The target is an iron dependent repressor DNA binding domain protein from Oscillospiraceae.

Target sequence: MELSQTACRYLLTIYELGGGLDAVRSVDVSRRLNVAASSVAHMLGILDREGMIERRRYGRVRLTPDGLRSANRLYTDRMLLETYLREHLGVDGDTARLDADRCLCCLSPTTRELMNEMVLSGTPMPSVLFRQAMCS

Starting binder sequence: MSEEFRRQLQLFKRIMKSFGRDDLDEAYRRVEELLNGNGSSDEEVFSALEKIFEDLESFDPGEDEEDREMLKVLKKRVRFAAYLVLKWVRR

Here is the predicted structure of the unmutated complex.
């Protein structure tokens, strides 16, 4: 299931507020995103129907296992996209962060993977040499 | 150890715990040692990251698509942690 840009922003906000695992209050999502409570309720309803979150008591929500897997992937892709913009394109740090947030779910998974490898291949790890030797 | 590197290790540790695979317990222990660090040198940090990555590379996720995806994420996170160390050292 491909998430909208807005849904991605909500999922990542829940992930960040809860440190990946913890339930978070919908009011904290509203404050972090600076959006009305009714907009939050609407989007949380969509995420709930798509199996990404589950509602908890006292206005809290938590990522489901599917939601957590998606959020982990998206969070990782966003930080690598931000790094690509800064290191390969020279985009200013604040602008790179904003553009990464805006573009993340607009790019195909294939495009994101290629950009991820441009960032990661410029950072040799000792085990990269080991992996390369195993492939030859 | 930079604040960003520590934050990434803390998130990585939580992902590994939620993944819950016993055959990655050694990698999990290695992450905890990095977080509790006793003045580890940059070479020691890279060595620990290499061992974690080797454990992930040798891990067989089987036919479970969800495990395969999570493993890809974990590998990217370790590679990014190494990126942070290199950026910090070369600054």
């Amino acid at each position: 299931m491909e998430l909208s840009q807005t849904a991605c922003r909500y999922l990542l906000t829940i992930y960040e507020l809860g440190g990946g695992l913890d339930a978070v209050r919908s009011v904290d999502v509203s404050r972090r995103l600076n959006v009305a409570a009714s907009s939050v309720a609407h989007m949380l309803g969509i995420l709930d129907r798509e199996g990404m979150i589950e509602r908890r008591r006292y206005g809290r929500v938590r990522l489901t296992p599917d939601g957590l897997r998606s959020a982990n992937r998206l969070y990782t892709d966003r930080m690598l996209l931000e790094t690509y913009l800064r290191e390969h394109l020279g985009v200013d740090g604040d602008t790179a962060r904003l553009d990464a947030d805006r573009c993340l779910c607009c790019l195909s998974p294939t495009t994101r993977e290629l950009m991820n490898e441009m960032v990661l291949s410029g950072t040799p790890m000792p085990s990269v040499l080991f992996r390369q030797a195993m492939c030859s | 150890m930079s604040e960003e590197f520590r934050r990434q290790l803390q998130l990585f540790k939580r992902i590994m715990k939620s993944f819950g695979r016993d055959d990655l317990d050694e990698a999990y222990r290695r992450v905890e040692e990095l977080l509790n660090g006793n003045g580890s040198s940059d070479e020691e940090v890279f060595s620990a990251l290499e061992k974690i990555f080797e454990d992930l590379e040798s891990f067989d996720p089987g036919e479970d698509e969800e495990d395969r995806e999570m493993l890809k994420v974990l590998k990217k996170r370790v590679r990014f942690a190494a990126y942070l160390v290199l950026k910090w050292v070369r600054r």

Everything said here about structures and binding comes from computational prediction, not from measurement.

## Variant 1

Q: What happens to binding of the target when the binder carries V73T+K76T?

A: Predicted binding stays about level, so the starting binder remains the best design so far. Binder position 73, on helix 4, keeps touching target N72 but lets go of R73. Shortening the lysine gives up contact with target L120 and a salt bridge to E113. The binder's K72 takes over that bridge, which may cushion the loss.

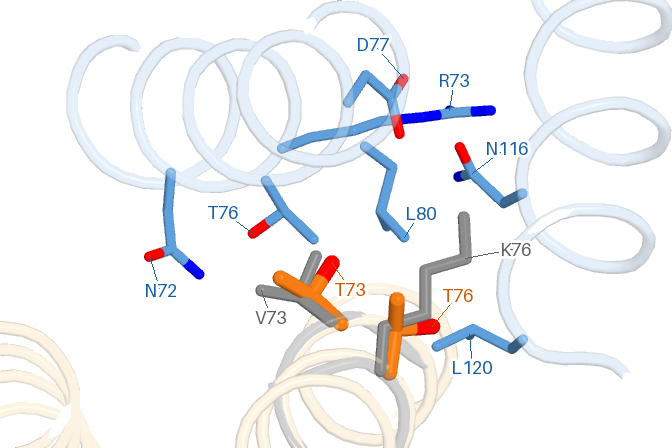
V73T+K76T near target N72, R73, T76 and L120, with old side chains gray, new ones orange and target residues blue. Throughout, dashed lines are the polar contacts of just the one model drawn; only those that persist from model to model count as bonds in the text.

## Variant 2

Q: Does E50V+F80R make this binder stickier to the target?

A: No, it is predicted to be far less sticky, and it has no reliable placement on the target. Binder E50, on helix 3, originally rests against target P126 and S127, while F80, on helix 4, covers target M79, L80 and T83. A charge probably suits that largely hydrophobic patch poorly, though the valine could also contribute.

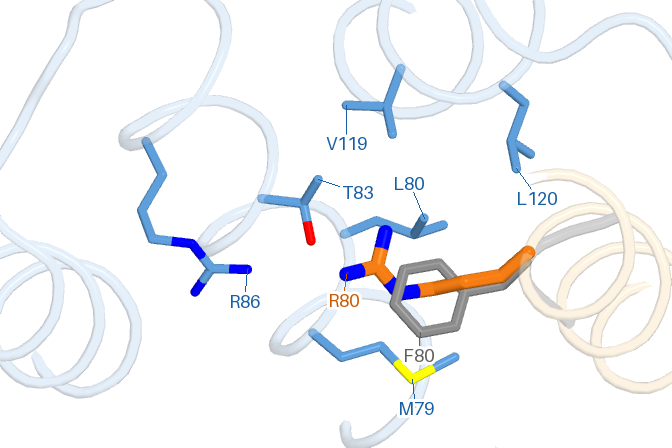
F80R, laid onto the earlier design's pose, near target M79, L80 and T83.

## Variant 3

Q: Should E50D+V73I+Y83D be considered a gain-of-binding variant?

A: No, the predicted effect is neutral, and nothing is carried forward. Binder D50 hydrogen-bonds to target S127, and I73 touches target N72 and R73 as valine does. Aspartate at 83 abandons the tyrosine's contacts with target T83, E87 and T123. The binder's R79 trades its salt bridge to target E117 for a hydrogen bond to the T123 backbone. Gains and losses may cancel.

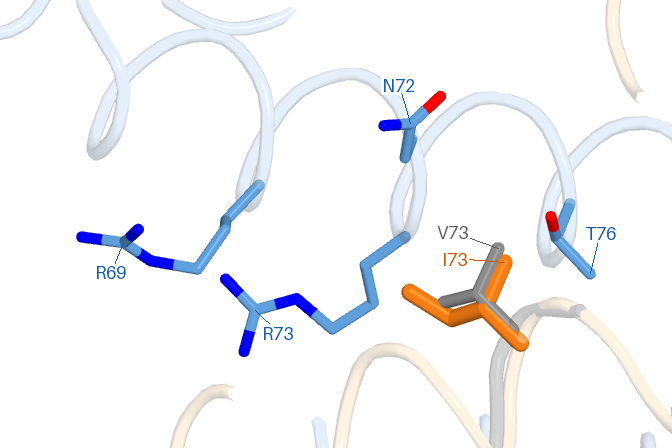
V73I beside target N72 and R73.

## Variant 4

Q: Does Q8I+E66N+M70H sacrifice binding strength?

A: Yes, a great deal of predicted strength is lost. On binder helix 1, isoleucine touches target M79 but cannot make Q8's hydrogen bond to Y75. Asparagine at 66 removes a like-charge encounter with target D66, yet turns a salt bridge with R69 into a hydrogen bond. Binder position 70 still touches that arginine. Contacts with target Y75, L120 and T123 also slip elsewhere, suggesting a broadly looser fit.

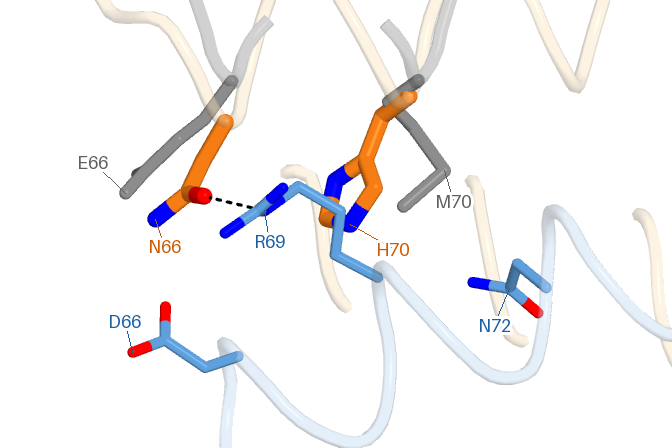
E66N+M70H near target D66, R69 and N72.

## Variant 5

Q: What happens to binding of the target when the binder carries S18N+Y83W?

A: Predicted binding improves, and this becomes the best design so far. On binder helix 1, S18 only grazes target L21 and L68, whereas the larger asparagine settles against both. Tryptophan loses the tyrosine's hydrogen bond to target E87 but lays its broad ring against T83 and E87. Fuller surface contact plausibly helps, although the credit cannot be divided between the replacements.

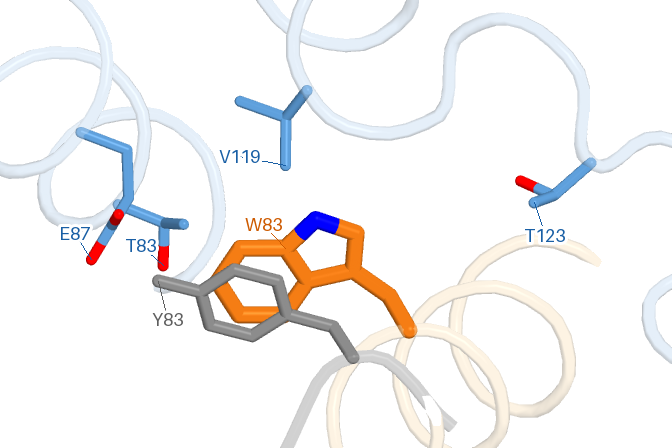
Y83W near target T83, E87 and T123.

## Variant 6

Q: Does N18Q+R77M make this binder stickier to the target?

A: No, it is expected to be much less sticky. Glutamine keeps the contacts with target L21 and L68. The larger change is on binder helix 4, where R77 hydrogen-bonds to target Y15 and T76 and lies against Y75. Methionine cannot donate those bonds and merely brushes T76. Binder Q8, L11 and R14 lose contacts too, so the arginine may steady helix 1 on the target.

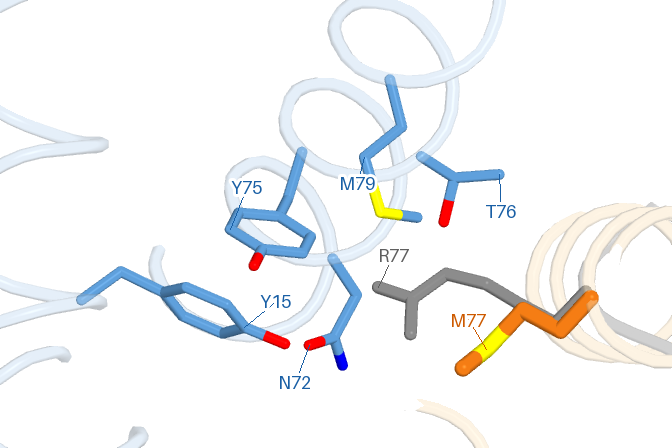
R77M near target Y15, Y75 and T76.

## Variant 7

Q: Should F53I+M70Y be considered a gain-of-binding variant?

A: No, computed binding is about the same, and neither replacement is kept. Binder position 53 moves its contact from target M125 to P126. Tyrosine at 70 still touches target R69 and adds a hydrogen bond to N72. The salt bridge to that arginine passes from binder E66 to D67, so these changes look more like an exchange than a gain.

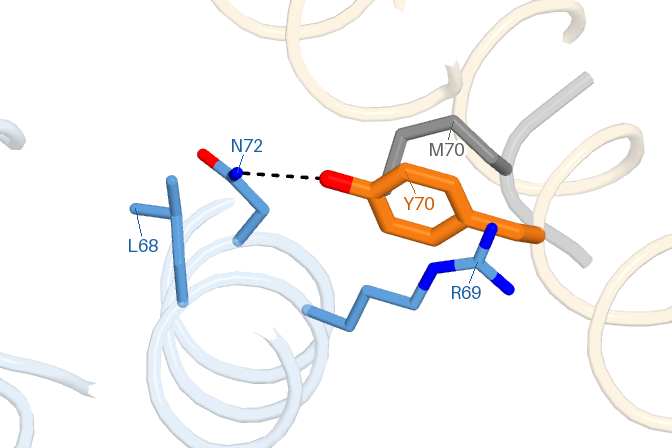
M70Y beside target R69 and N72.

## Variant 8

Q: Does F53W+R77I+V89I sacrifice binding strength?

A: Yes, predicted strength falls sharply, and the binder shifts on the target. Binder W53 reaches target P126 as well as M125, while position 89 exchanges contact with target M134 for a faint touch on A133. Isoleucine at 77, like methionine, loses the hydrogen bonds to target Y15 and T76, and helix 1 again loses contacts. The repetition points toward the missing arginine.

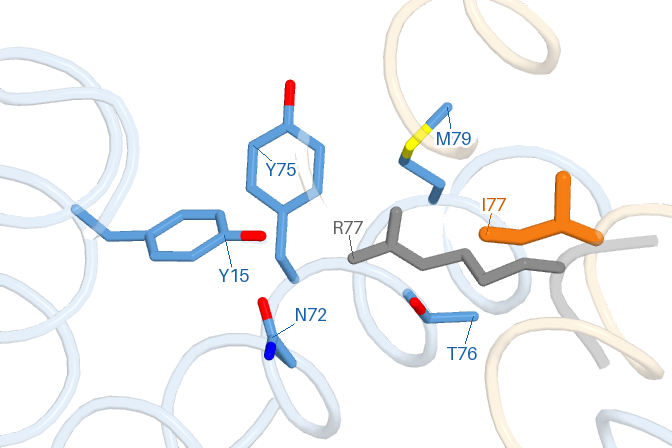
R77I near target Y15, Y75 and T76.

## Variant 9

Q: What happens to binding of the target when the binder carries R14Y+K76Y?

A: Binding is predicted to deteriorate. Tyrosine at 14 stays against target G19 and L21, but loses the arginine's hydrogen bonds to the G18 and G19 backbone and its salt bridge to D22. Tyrosine at 76 adds contact with target N116 and a hydrogen bond to E117, while surrendering salt bridges to D77 and E113. The extra aromatic surface apparently does not make up for the lost polar interactions.

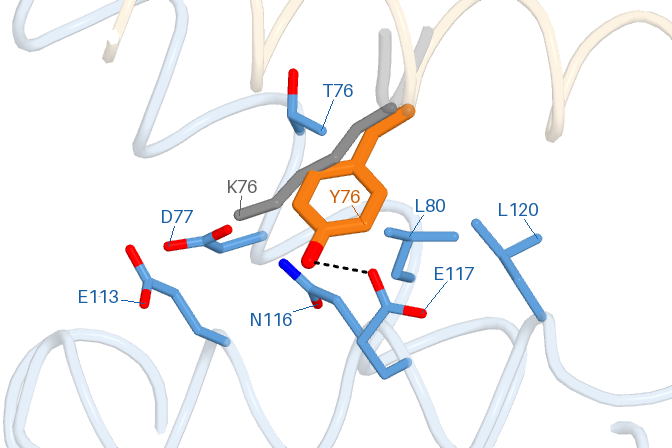
K76Y among target D77, E113, N116, E117 and L120.

## Variant 10

Q: Does R14N+E50R make this binder stickier to the target?

A: Yes, it is modelled as stickier and becomes the best design so far. Binder N14 keeps a hydrogen bond to the target's G19 backbone and contact with L21, so the salt bridge to D22 appears dispensable. Arginine at 50 gives up a hydrogen bond to target S127 but stretches along S127 and F130. That reach may help, though the contacts do not clearly explain the gain.

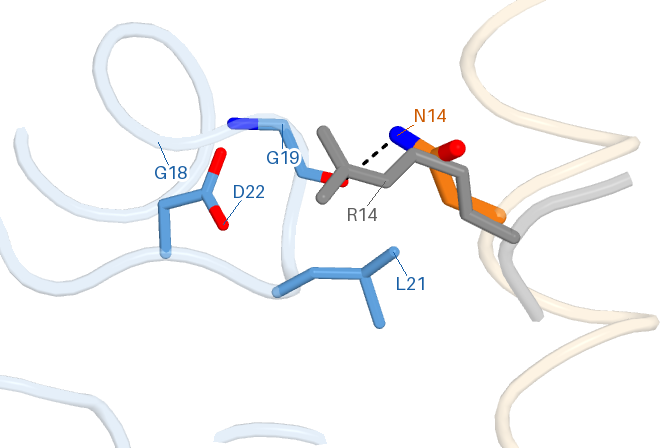
R14N beside target G18, G19, L21 and D22.

## Variant 11

Q: Should E54D+E69K+R77I be considered a gain-of-binding variant?

A: No, it loses heavily in the prediction, with no dependable bound arrangement. In the best design so far, binder E54 only skims target S127, while E69 forms a salt bridge with target R73, which lysine would be expected to repel. The hydrogen bonds of binder R77 are also removed again. Either loss could matter.

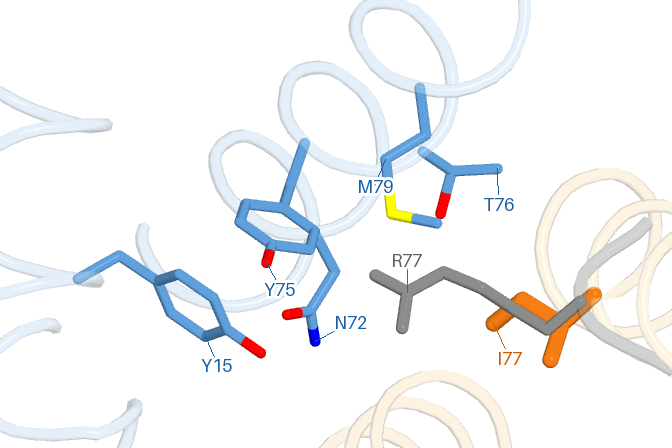
R77I with target Y15, Y75 and T76.

## Variant 12

Q: Does Q8H+L86R sacrifice binding strength?

A: Yes, predicted strength drops. Histidine preserves the hydrogen bond to target Y75 and adds contact with M79. On binder helix 4, position 86 leaves target L129 for M125 and P126. A charged side chain may be less comfortable than leucine on this nonpolar loop, but the contacts reveal no clear cause.

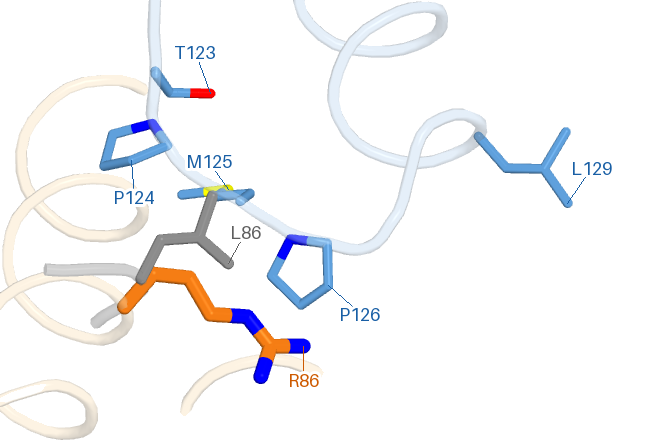
L86R near target M125, P126 and L129.

## Variant 13

Q: What happens to binding of the target when the binder carries S47E+E66L+W83Y?

A: Computed binding weakens. Binder position 47 loses its faint touch on target F130, and R50 leaves that ring too. Leucine at 66 still meets target R69 but cannot pair with its charge. Tyrosine at 83 retains only target T83, where tryptophan also covers E87 and T123. Any of these losses may contribute.

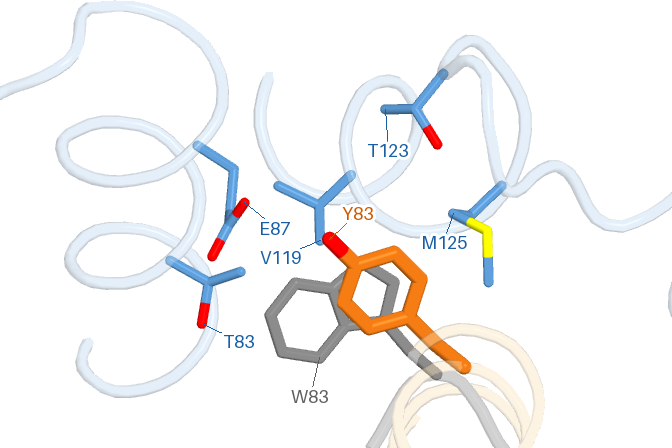
W83Y near target T83, E87 and T123.

## Variant 14

Q: Does R79Q+A82S make this binder stickier to the target?

A: No, it is predicted to be less sticky. Binder R79, on helix 4, pairs its charge with target E117 and runs its long chain past L120 and M125. Glutamine keeps only L120. Position 82 makes just glancing contacts with either side chain, so the arginine's removal is the likelier cause.

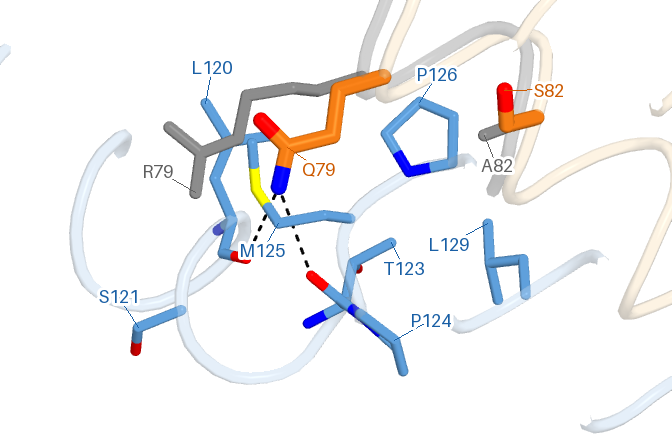
R79Q+A82S near target L120, T123, M125, P126 and L129.

## Variant 15

Q: Should R50E+R79S be considered a gain-of-binding variant?

A: No, it is expected to lose binding. Restoring glutamate at binder position 50 keeps contact with target S127 but drops F130. Serine at 79 is uncharged and short, losing the salt bridge to target E117 and scarcely reaching L120 and T123. This again suggests that position 79 benefits from length and positive charge.

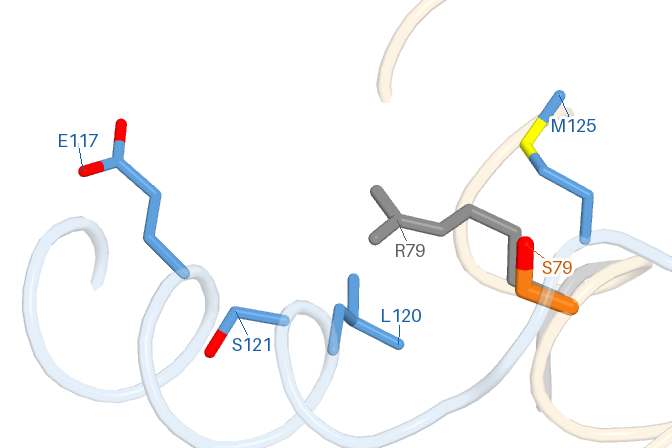
R79S near target E117, L120 and M125.

## Variant 16

Q: Does I15M+V73I+F80Y sacrifice binding strength?

A: No, predicted strength improves, making this the best design so far. Binder M15 still touches target N72, and I73 still touches N72 and R73. Tyrosine at 80 preserves the ring's contact with target M79, L80 and T83 while adding a hydrogen bond to T83. Binder N18 also gains a hydrogen bond to the target's G20 backbone. These bonds are plausible contributors, but no replacement is tested alone.

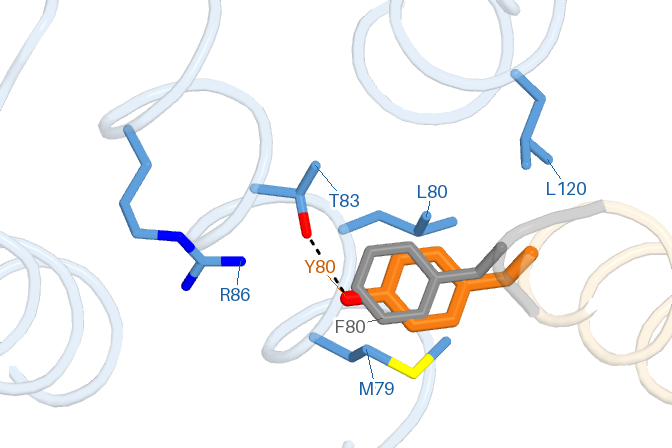
F80Y against target M79, L80 and T83.

## Variant 17

Q: What happens to binding of the target when the binder carries R79Q+R90L?

A: Modelled binding declines. Glutamine at 79 again keeps target L120 but loses the salt bridge to E117. Near the binder's end, R90 touches target M125, whereas the shorter leucine finds no lasting partner. Binder Q8 also loses its hydrogen bond to target Y75, so several causes are possible.

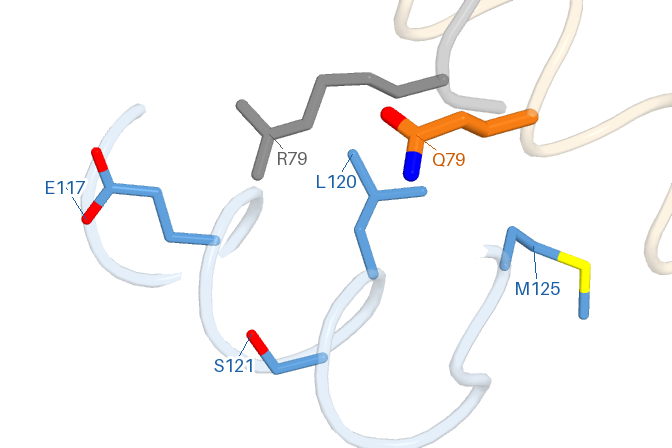
R79Q near target E117 and L120.

## Variant 18

Q: Does Q8H+E26G+S41G make this binder stickier to the target?

A: No, the prediction is that it is less sticky. This time histidine touches target M79 without bonding to Y75. Binder positions 26, in helix 2, and 41, in a loop, stay clear of the target, though glycines could make the fold more flexible. Binder R79 also loses its salt bridge to target E117, and Y80 its contact with L80.

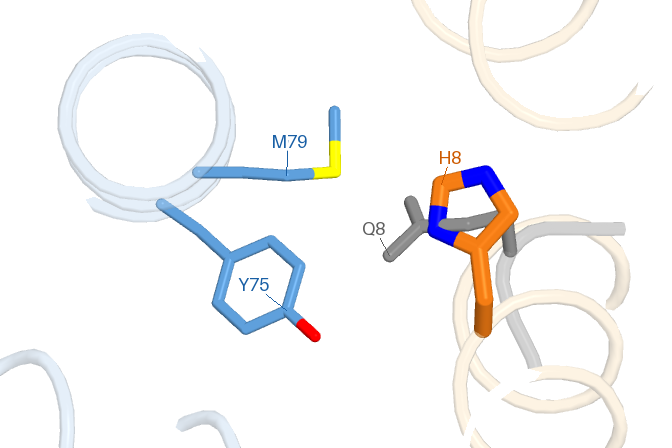
Q8H near target Y75 and M79.

## What the target wants

The overall best is variant 16, which carries R14N+I15M+S18N+E50R+V73I+F80Y+Y83W. It is predicted to bind far better than the starting binder, with a confidently modelled interface.

Final binder sequence: MSEEFRRQLQLFKNMMKNFGRDDLDEAYRRVEELLNGNGSSDEEVFSALRKIFEDLESFDPGEDEEDREMLKILKKRVRYAAWLVLKWVRR

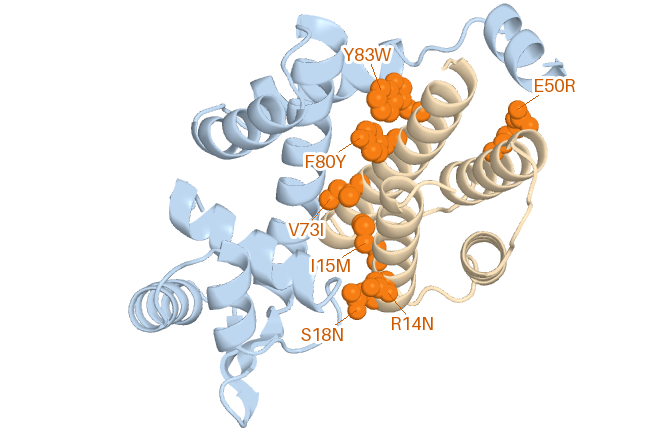
The whole final complex, with the target pale blue, the binder pale orange and side chains that differ from the start as orange spheres.

The predictions favor an interface carried by binder helices 4 and 1. On helix 4, they favor arginine at 77, hydrogen-bonding to target Y15 and T76, and arginine at 79, pairing with target E117. Every variant replacing either fares worse, by a wide margin at 77, although each includes other replacements. Aromatic rings suit 80 and 83: tyrosine over target M79, L80 and T83, and tryptophan across T83, E87 and T123.

Around this center, the favored design matches charges, with binder E66 and E69 facing target R69 and R73, and binder K76 and K87 facing target E113 and E87. Position 73 tolerates several side chains branched next to the backbone. On helix 1, the predictions favor glutamine at 8 for target Y75, leucine at 11 against target Y15 and Y75, and asparagines at 14 and 18 to bond with the backbone of the target's G19 and G20.

The predictions argue against nonpolar side chains at binder 77 and shorter neutral ones at 79. More tentatively, they disfavor arginine at 80 or 86 and removing the negative charge at 66 or 69. Additional contacts alone do not ensure better predicted binding, particularly when they displace a hydrogen bond or salt bridge.